# Side-chain swaps in a minibinder against a bacterial SUI1 domain-containing protein

Target sequence: MSNERLVYSTSSGSQKKESKAKTHSPAAGPTKMRLETKGRGGRAVTVLWNMPFSEADIRSLMKDVQAKKACGATFKDGRIEFQGDICEAVTAYFAEKSLKVVRAGG

Starting minibinder: TIIDKILDFFDWNDEDDDDNRNYRRLRNLLRRARRTGTGVSTATIRRYLRRLRDYYEENGDDNYYFFDVILRRLQ

Predicted starting complex, target first:
């Protein structure tokens, strides 16, 4: 992506009387988690979505889990995919942080 | 069991990364070693892992951190 620093913008138009800034990139929550299979080989994937966190917090969470489980991980379109069935480890991580996660059924 | 983690990663990553020579070489080396029961030099494994970590990090792939974690555990 060749676009950079879009946040640095003009100063002049800022006198608008509007509602308070509403900064929600995060989803509504609660975080949902599901064990899925990937590809025709049926490899286990632990998927998280609907997370009420910023991207920065999501990536930090990913690193914490990857450090503990030594697994692959990706973040795309608001969803984390962790290599393997690590639902138990994710649940423990959220519990340690006093964060809510719900195991979604299929 | 650390070698098993690396092999599990290769099995999980069904994306076509075989345009990276180091990916293919490490994957094939470890799969052969598991099949034949032979040992593999830790120094050789670490060398490939460092190359892959740097490759994924340079390309913005979150899996670079998997390789970093494995390298720390491989002593």

The site on this SUI1 domain-containing protein ran along a helix bearing Arg59, Met62, Lys63, Gln66, Ala67, Lys68 and Lys69, through a loop of Ala70, Cys71 and Gly72, and onto strands bearing Arg43, Val45, Ala73, Thr74 and Gln83. Small residues filled its middle, with basic ones around the edge. The 75-residue binder faced it with helices 1 and 4.

All structures and outcomes here were computed, not measured, with binding judged from modelled complexes. Each design was built on and compared with the best so far, called the baseline.

## 1. Tyr65→His

Binder Tyr65, in helix 4, lay against target Lys63 and Gln66. With histidine there, engagement with the target was predicted to be enhanced, and this design became the baseline.

His65 kept the same partners. Elsewhere, binder Trp12 gained contact with target Ala73 and Thr74, and binder Asp62 settled against target Arg59. Hydrogen bonds from binder Asp62 to the target Phe75 backbone and from binder Tyr64 to target Lys63 disappeared. The smaller ring may have let the binder seat more closely.

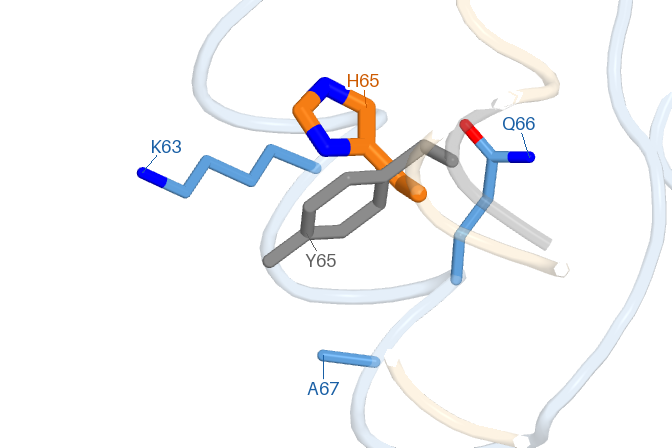
Tyr65→His, with the old side chain in gray, the new one in orange, and target Lys63, Gln66 and Ala67 in blue. Each close-up shows one of several predicted models, with close polar atoms joined by dashes; only those that persist from model to model count as bonds in the text.

## 2. Lys5→Glu

In helix 1, binder Lys5 hydrogen-bonded to the backbone of target Lys69 and rested on target Ala70. By the model's reckoning, the glutamate variant was a far weaker binder than the baseline, and it was dropped.

Glu5 only grazed target Ala70, and binder Arg73 also lost its hydrogen bonds to the backbone of target Ala67 and Lys68. Backbone carbonyls at the end of a helix suit positively charged donors, so an acid was probably unwelcome there despite the target's nearby lysines.

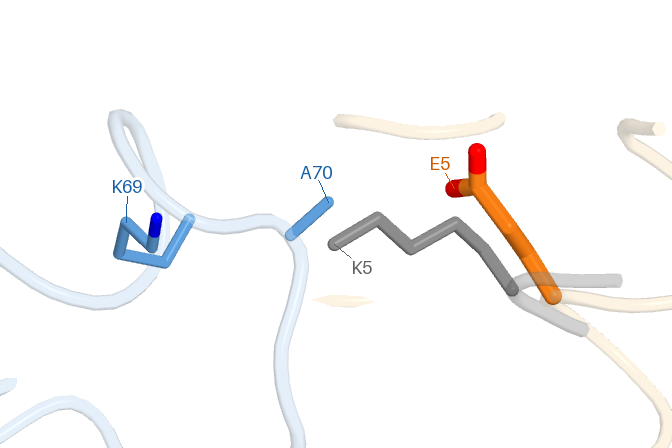
Lys5→Glu beside target Lys69 and Ala70.

## 3. Asn63→Val

Binder Asn63, in helix 4, made a hydrogen bond to the backbone of target Ala73. Judged against the baseline, the valine variant's modelled hold on the target was much looser, so the swap was not kept.

The binder could no longer be placed reliably. Valine has no polar side-chain group to offer an exposed strand backbone, and its branching sits less easily in a helix; either could have contributed.

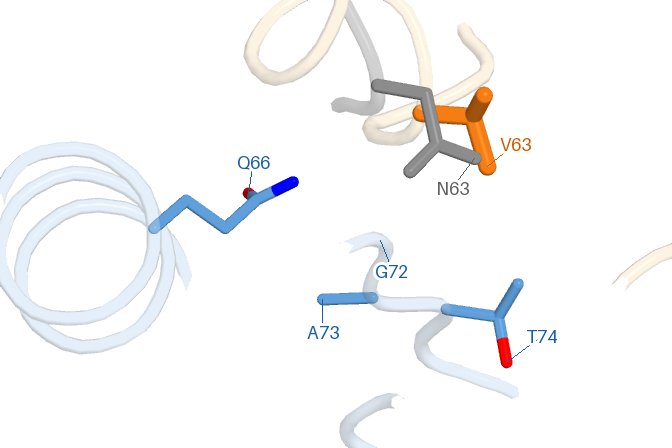
Asn63→Val with target Gln66, Gly72, Ala73 and Thr74.

## 4. Trp12→Phe

Binder Trp12, in helix 1, spread across target Gly72, Ala73, Thr74 and Gln83. Taking on phenylalanine was predicted to impair engagement severely, and the baseline stood.

Phe12 still met target Gly72, Ala73 and Gln83, but traded target Thr74 for Val45. That modest shift hardly explained so large a drop, though the smaller ring may have covered the strands less completely.

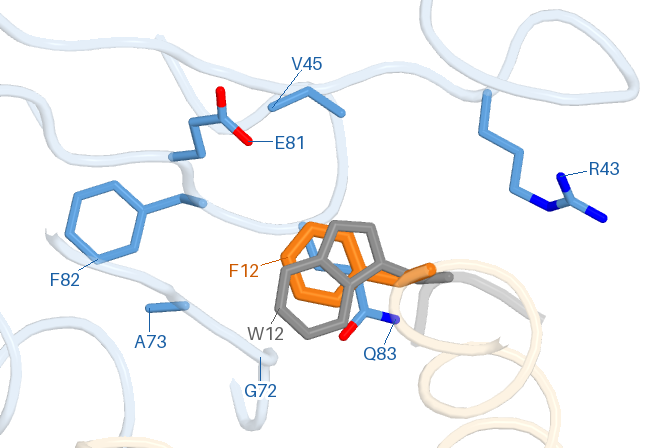
Trp12→Phe among target residues including Val45, Gly72, Ala73 and Gln83.

## 5. Trp12→Tyr

The same tryptophan, lying over the target's loop and strands, next became tyrosine. The model rated this variant about as good a binder as the baseline, which retained Trp12.

Tyr12 leaned on target Arg43, Val45 and Gln83 and hydrogen-bonded to the backbone of target Ala44 and Gly84. Binder Asn13 gained a hydrogen bond to target Gln83. Since tyrosine differs from phenylalanine only by a hydroxyl, these polar contacts probably made up for the loss of the broad indole.

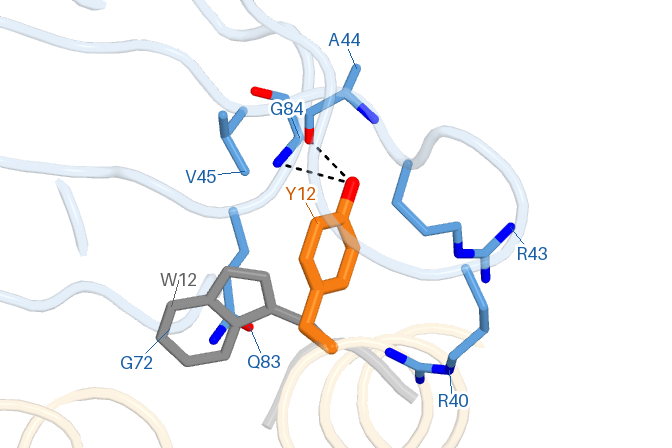
Trp12→Tyr among target residues including Arg43, Ala44, Val45, Gln83 and Gly84.

## 6. Val69→Phe

Binder Val69, in helix 4, sat against target Ala67 and Ala70. Next to the baseline, the phenylalanine variant's predicted hold was far looser, and it was set aside.

No dependable arrangement of the complex emerged. The target's alanines allow a helix to come very close, and a phenyl ring probably did not fit in the gap.

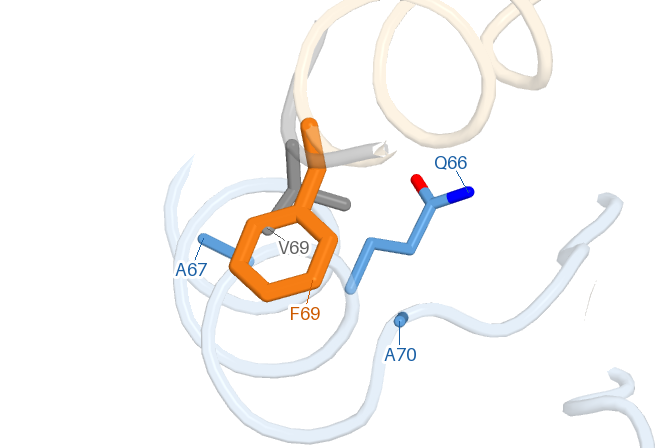
Val69→Phe opposite target Gln66, Ala67 and Ala70.

## 7. Asp8→Gln + His65→Ser

Binder Asp8, in helix 1, hydrogen-bonded through its backbone to target Gln83, while binder His65 touched target Lys63 and Gln66. With both swaps, engagement was expected to be greatly impaired, and neither was carried forward.

Gln8 merely brushed target Gln83, and Ser65 reached target Gln66 but not Lys63. Binder Asp62 also lost its packing against target Arg59. Serine may have been too short for this position, but its effect could not be separated from that of the helix 1 swap.

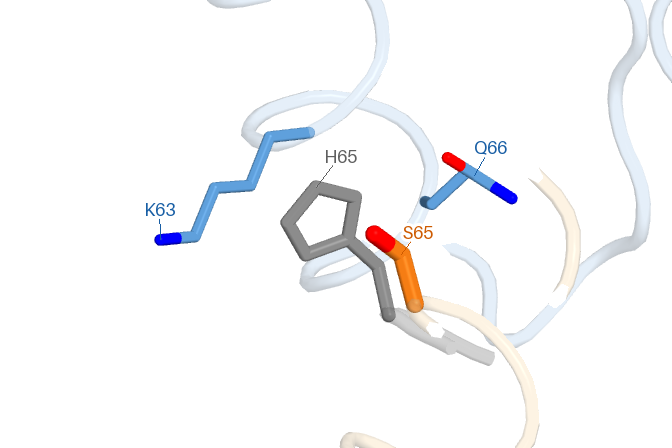
His65→Ser with target Lys63 and Gln66.

## 8. Trp12→Ile + Val69→Asp

Binder Trp12 covered target Gly72 through Thr74 and Gln83, and binder Val69 faced target Ala67 and Ala70. In the model's estimate, the double variant bound much more weakly than the baseline, and it was discarded.

Its placement was too uncertain to read contacts from. Isoleucine removed a broad, flat ring, while aspartate put a charge against methyl groups, and either might have been enough.

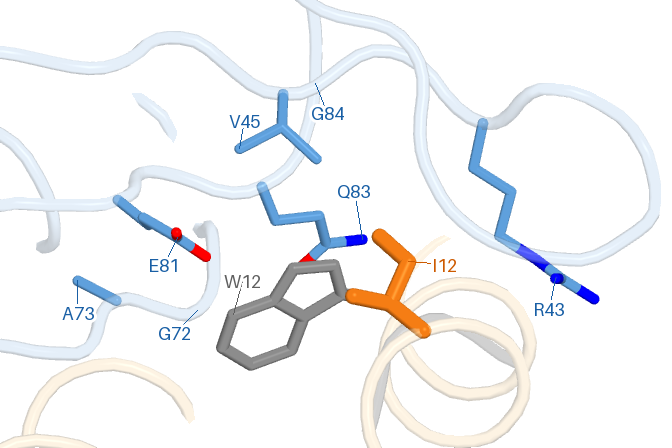
Trp12→Ile, with the variant laid onto the earlier design's pose, near target Val45, Gly72, Ala73 and Gln83.

## 9. His65→Gln + Val69→Phe

Both swaps fell in binder helix 4, where His65 met target Lys63 and Gln66, and Val69 met target Ala67 and Ala70. The variant's computed hold was far looser than that of the baseline, which stayed in place.

The model found no convincing way to dock it. Phe69 alone had done the same in design 6, making it the likely cause. Gln65 did not rescue it, and its own effect remained unknown.

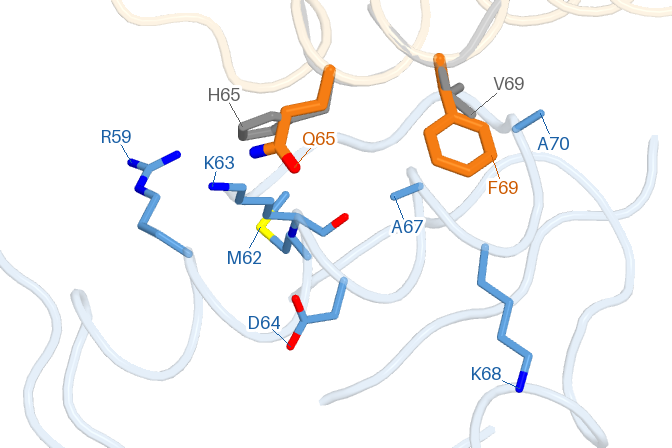
His65→Gln + Val69→Phe, with the variant laid onto the earlier design's pose, near target Lys63, Ala67 and Ala70.

## 10. Trp12→Ser + Val69→Trp

This pair removed the binder's indole over target Gly72 and Gln83 and introduced one where binder Val69 touched target Ala67 and Ala70. Engagement was predicted to suffer heavily, and the pair was dropped.

There was no trustworthy complex to inspect. Serine probably left the strand surface uncovered, while tryptophan would crowd a spot where phenylalanine had already seemed too large.

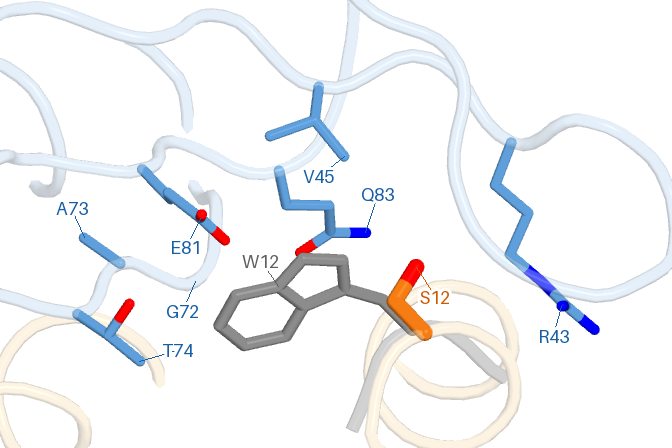
Trp12→Ser, with the variant laid onto the earlier design's pose, near target Gly72, Ala73, Thr74 and Gln83.

## 11. His65→Tyr + Phe66→Ala

Binder His65, beside target Lys63 and Gln66, reverted to tyrosine, and its neighbor Phe66, which lay on target Ala70 and Cys71, became alanine. By the model's reckoning, this was a far weaker binder, and the baseline was unchanged.

The binding geometry was left unresolved. Design 1 implied some cost for restoring tyrosine, but the starting binder had formed an interface with it. Losing the Phe66 ring from the target loop was therefore the likelier source of the disruption.

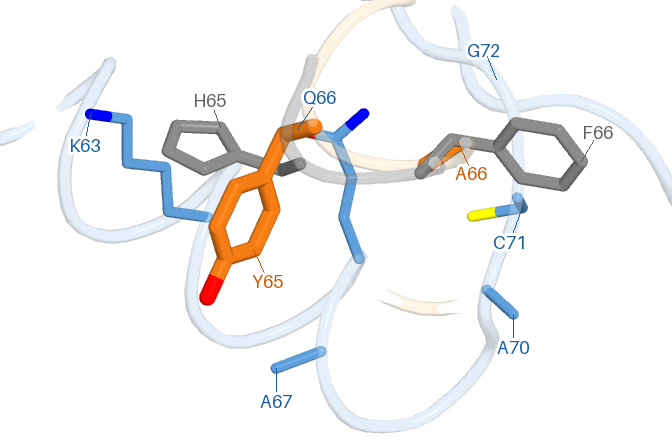
His65→Tyr + Phe66→Ala with target Lys63, Gln66, Ala67, Ala70, Cys71 and Gly72.

## 12. Asn20→Asp + Ile70→Leu

Binder Asn20 lay in a loop with no consistent target partner, and binder Ile70, in helix 4, just reached target Ala70. Judged against the baseline, the predicted hold was neither appreciably firmer nor looser, and the swaps were not adopted.

Asp20 likewise found no regular partner, and Leu70 kept the same glancing contact. Binder Arg73 lost its hydrogen bond to the target Ala67 backbone. Both swapped positions appeared peripheral enough to accept side chains of similar size.

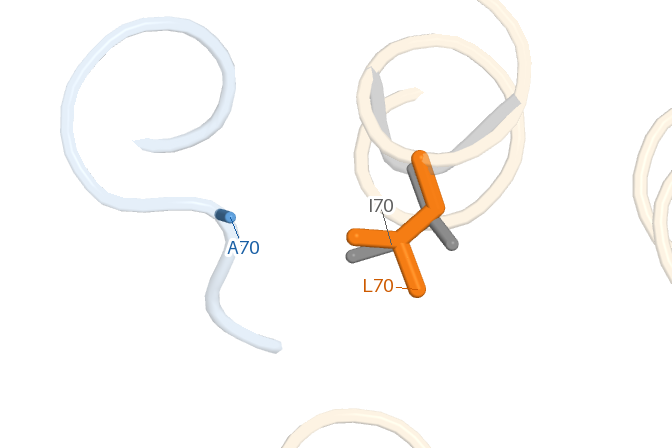
Ile70→Leu beside target Ala70.

## 13. Phe9→His

Binder Phe9, in helix 1, rested on target Gly72. With histidine in its place, engagement was predicted to be sharply impaired, so the baseline stood.

The model could not settle on a bound position. Glycine leaves its backbone open for a ring to lie on, and the smaller, more polar imidazole may have been costly to bury there. It may also have disturbed the binder's own packing.

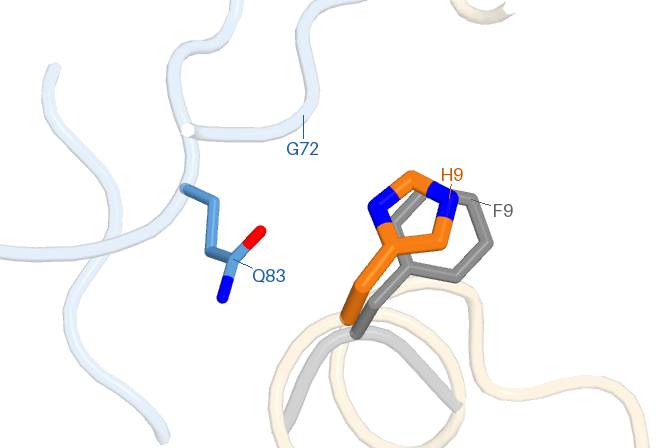
Phe9→His near target Gly72 and Gln83.

## 14. Asn63→Trp + Arg73→Val

Both of these helix 4 residues hydrogen-bonded to target backbone: binder Asn63 at target Ala73, and binder Arg73 at target Ala67 and Lys68. The model ranked the variant a much weaker binder than the baseline, and it was not kept.

No credible docking was obtained. As in design 3, losing the small amide at position 63 was a plausible cause, although tryptophan's bulk or the missing arginine could have added to it.

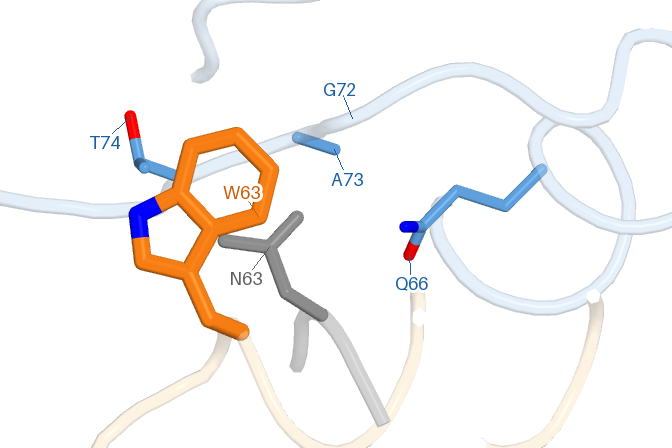
Asn63→Trp with target Gln66, Gly72, Ala73 and Thr74.

## 15. Asp62→Ser + Arg73→Lys

Binder Asp62, in helix 4, formed a salt bridge with target Arg59 and touched target Met62. Binder Arg73 bonded to the backbone of target Ala67 and Lys68. The variant's modelled hold was about as firm as that of the baseline, which was retained.

Ser62 hydrogen-bonded to target Gln66 instead, while Lys73 made no lasting contact. The salt bridge and the arginine's bonds thus seemed dispensable, perhaps because the new serine bond offset their loss.

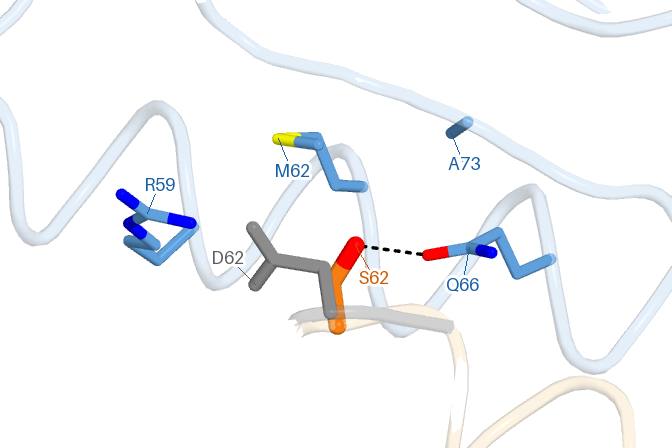
Asp62→Ser with target Arg59, Met62, Gln66 and Ala73.

## 16. Phe9→Trp + Val69→Ala

Binder Phe9 lay on target Gly72, and binder Val69 on target Ala67 and Ala70. Taking on both swaps was predicted to enhance engagement, and this design became the baseline, with His65 still in place.

Trp9 only skimmed target Gly72 and Gln83. Ala69 kept valine's partners, and binder Arg73 gained packing against target Ala70. A smaller residue at position 69 may have eased the approach of helix 4, consistent with the poor predictions for bulky ones, but neither swap was tested alone.

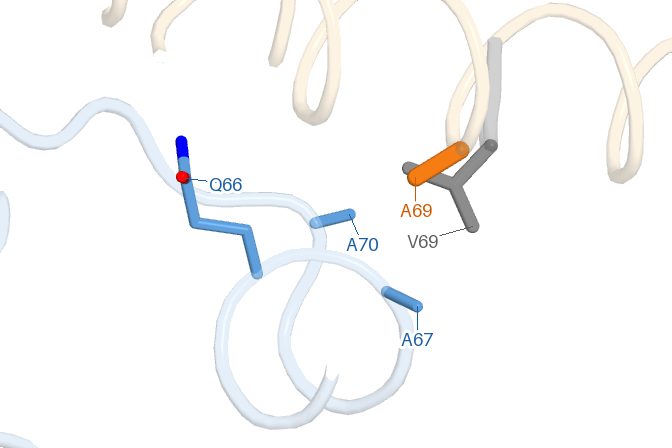
Val69→Ala opposite target Gln66, Ala67 and Ala70.

## 17. Asp8→Thr + His65→Asp

The backbone of binder Asp8 still bonded to target Gln83, and binder His65 still met target Lys63 and Gln66. By the model's reckoning, the variant was far weaker than the new baseline, and it was dropped.

Its position on the target was uncertain. Branched threonine might have distorted helix 1, or aspartate might have been costly to bury at position 65. Placing an acid near target Lys63 was evidently no guarantee of a predicted gain.

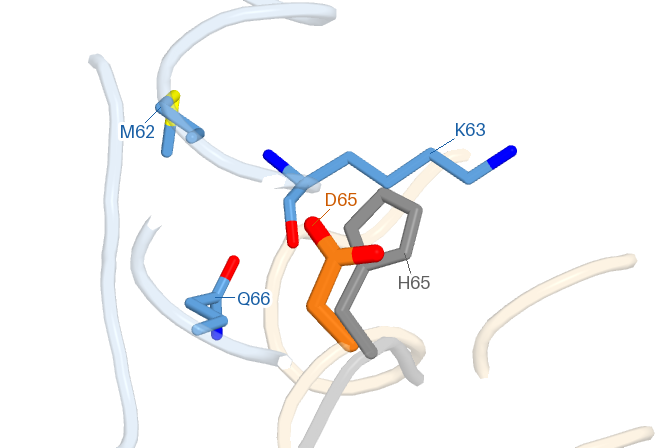
His65→Asp, with the variant laid onto the earlier design's pose, near target Met62, Lys63 and Gln66.

## 18. Trp9→Tyr + His65→Asn

Binder Trp9 lightly touched target Gly72 and Gln83, while binder His65 lay along target Lys63 and Gln66. The variant's predicted hold was much the same as the baseline's, so Trp9 and His65 stayed.

Tyr9 rested on target Gly72, and Asn65 kept histidine's partners. Binder Asn65 and Asn63 both gained hydrogen bonds to target Gln66, while the backbone of binder Asp62 lost its bond to that residue. With packing preserved, these polar changes may have roughly cancelled.

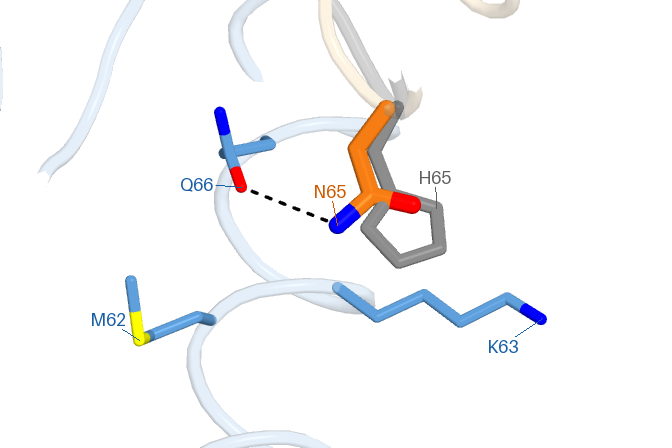
His65→Asn, with the old binder laid onto the new pose, near target Met62, Lys63 and Gln66.

## 19. Ile3→Gln + Asp16→Arg

Neither binder Ile3, in helix 1, nor binder Asp16, in a loop, had a persistent target contact. With both swaps, engagement was predicted to be enhanced, and the pair was carried forward.

Gln3 still had no regular partner, and Arg16 only brushed target Thr74, so contacts did not explain the gain. A change in the binder's own stability or in the charge of its acidic loop was possible, but neither swap could be singled out.

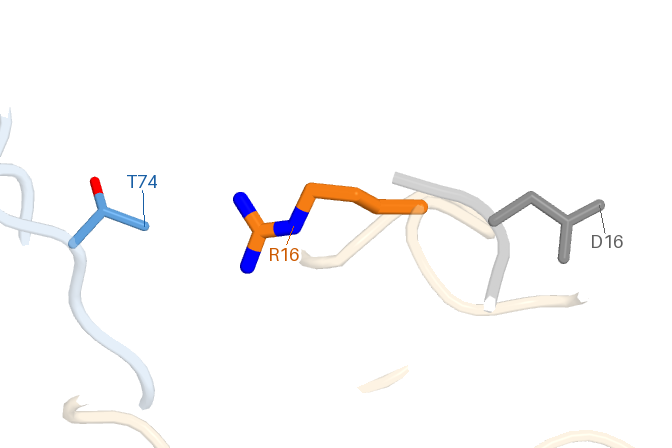
Asp16→Arg near target Thr74.

## The resulting binder and what the target wants

Design 19 was the best overall and was predicted to bind far better than the start. It carried Ile3→Gln + Phe9→Trp + Asp16→Arg + Tyr65→His + Val69→Ala.

Final sequence: TIQDKILDWFDWNDERDDDNRNYRRLRNLLRRARRTGTGVSTATIRRYLRRLRDYYEENGDDNYHFFDAILRRLQ

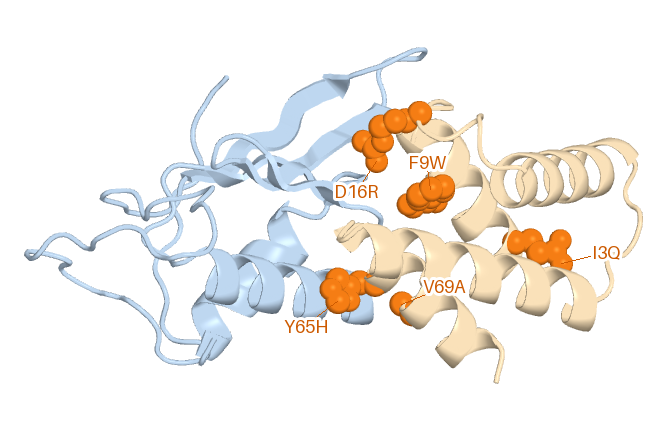
The whole final complex, with the target in pale blue, the binder in pale orange and side chains that differ from the start as orange spheres.

The predictions favored aromatic rings over the target's small loop residues and adjoining strands. Binder position 12 suited tryptophan, or tyrosine with its hydrogen bonds, and binder Phe66 appeared important over target Ala70 and Cys71. Binder position 9 accommodated phenylalanine and, alongside other swaps, tryptophan or tyrosine.

Along the target helix, the predictions favored compact side chains: alanine or valine at binder position 69, and histidine, or possibly asparagine, at 65. They also favored keeping binder Asn63 against the target Ala73 backbone and binder Lys5 near the end of the target helix, although in the final model that lysine only rested on target Ala70. Binder Asp8 kept its backbone bond to target Gln83 but was never swapped alone. Binder Asp62 and Arg73 were replaceable together.

By these predictions, the things to avoid in the binder were an acid at position 5, histidine at 9, phenylalanine or probably anything smaller at 12, a hydrophobic residue at 63, loss of the ring at 66, and a bulky side chain at 69.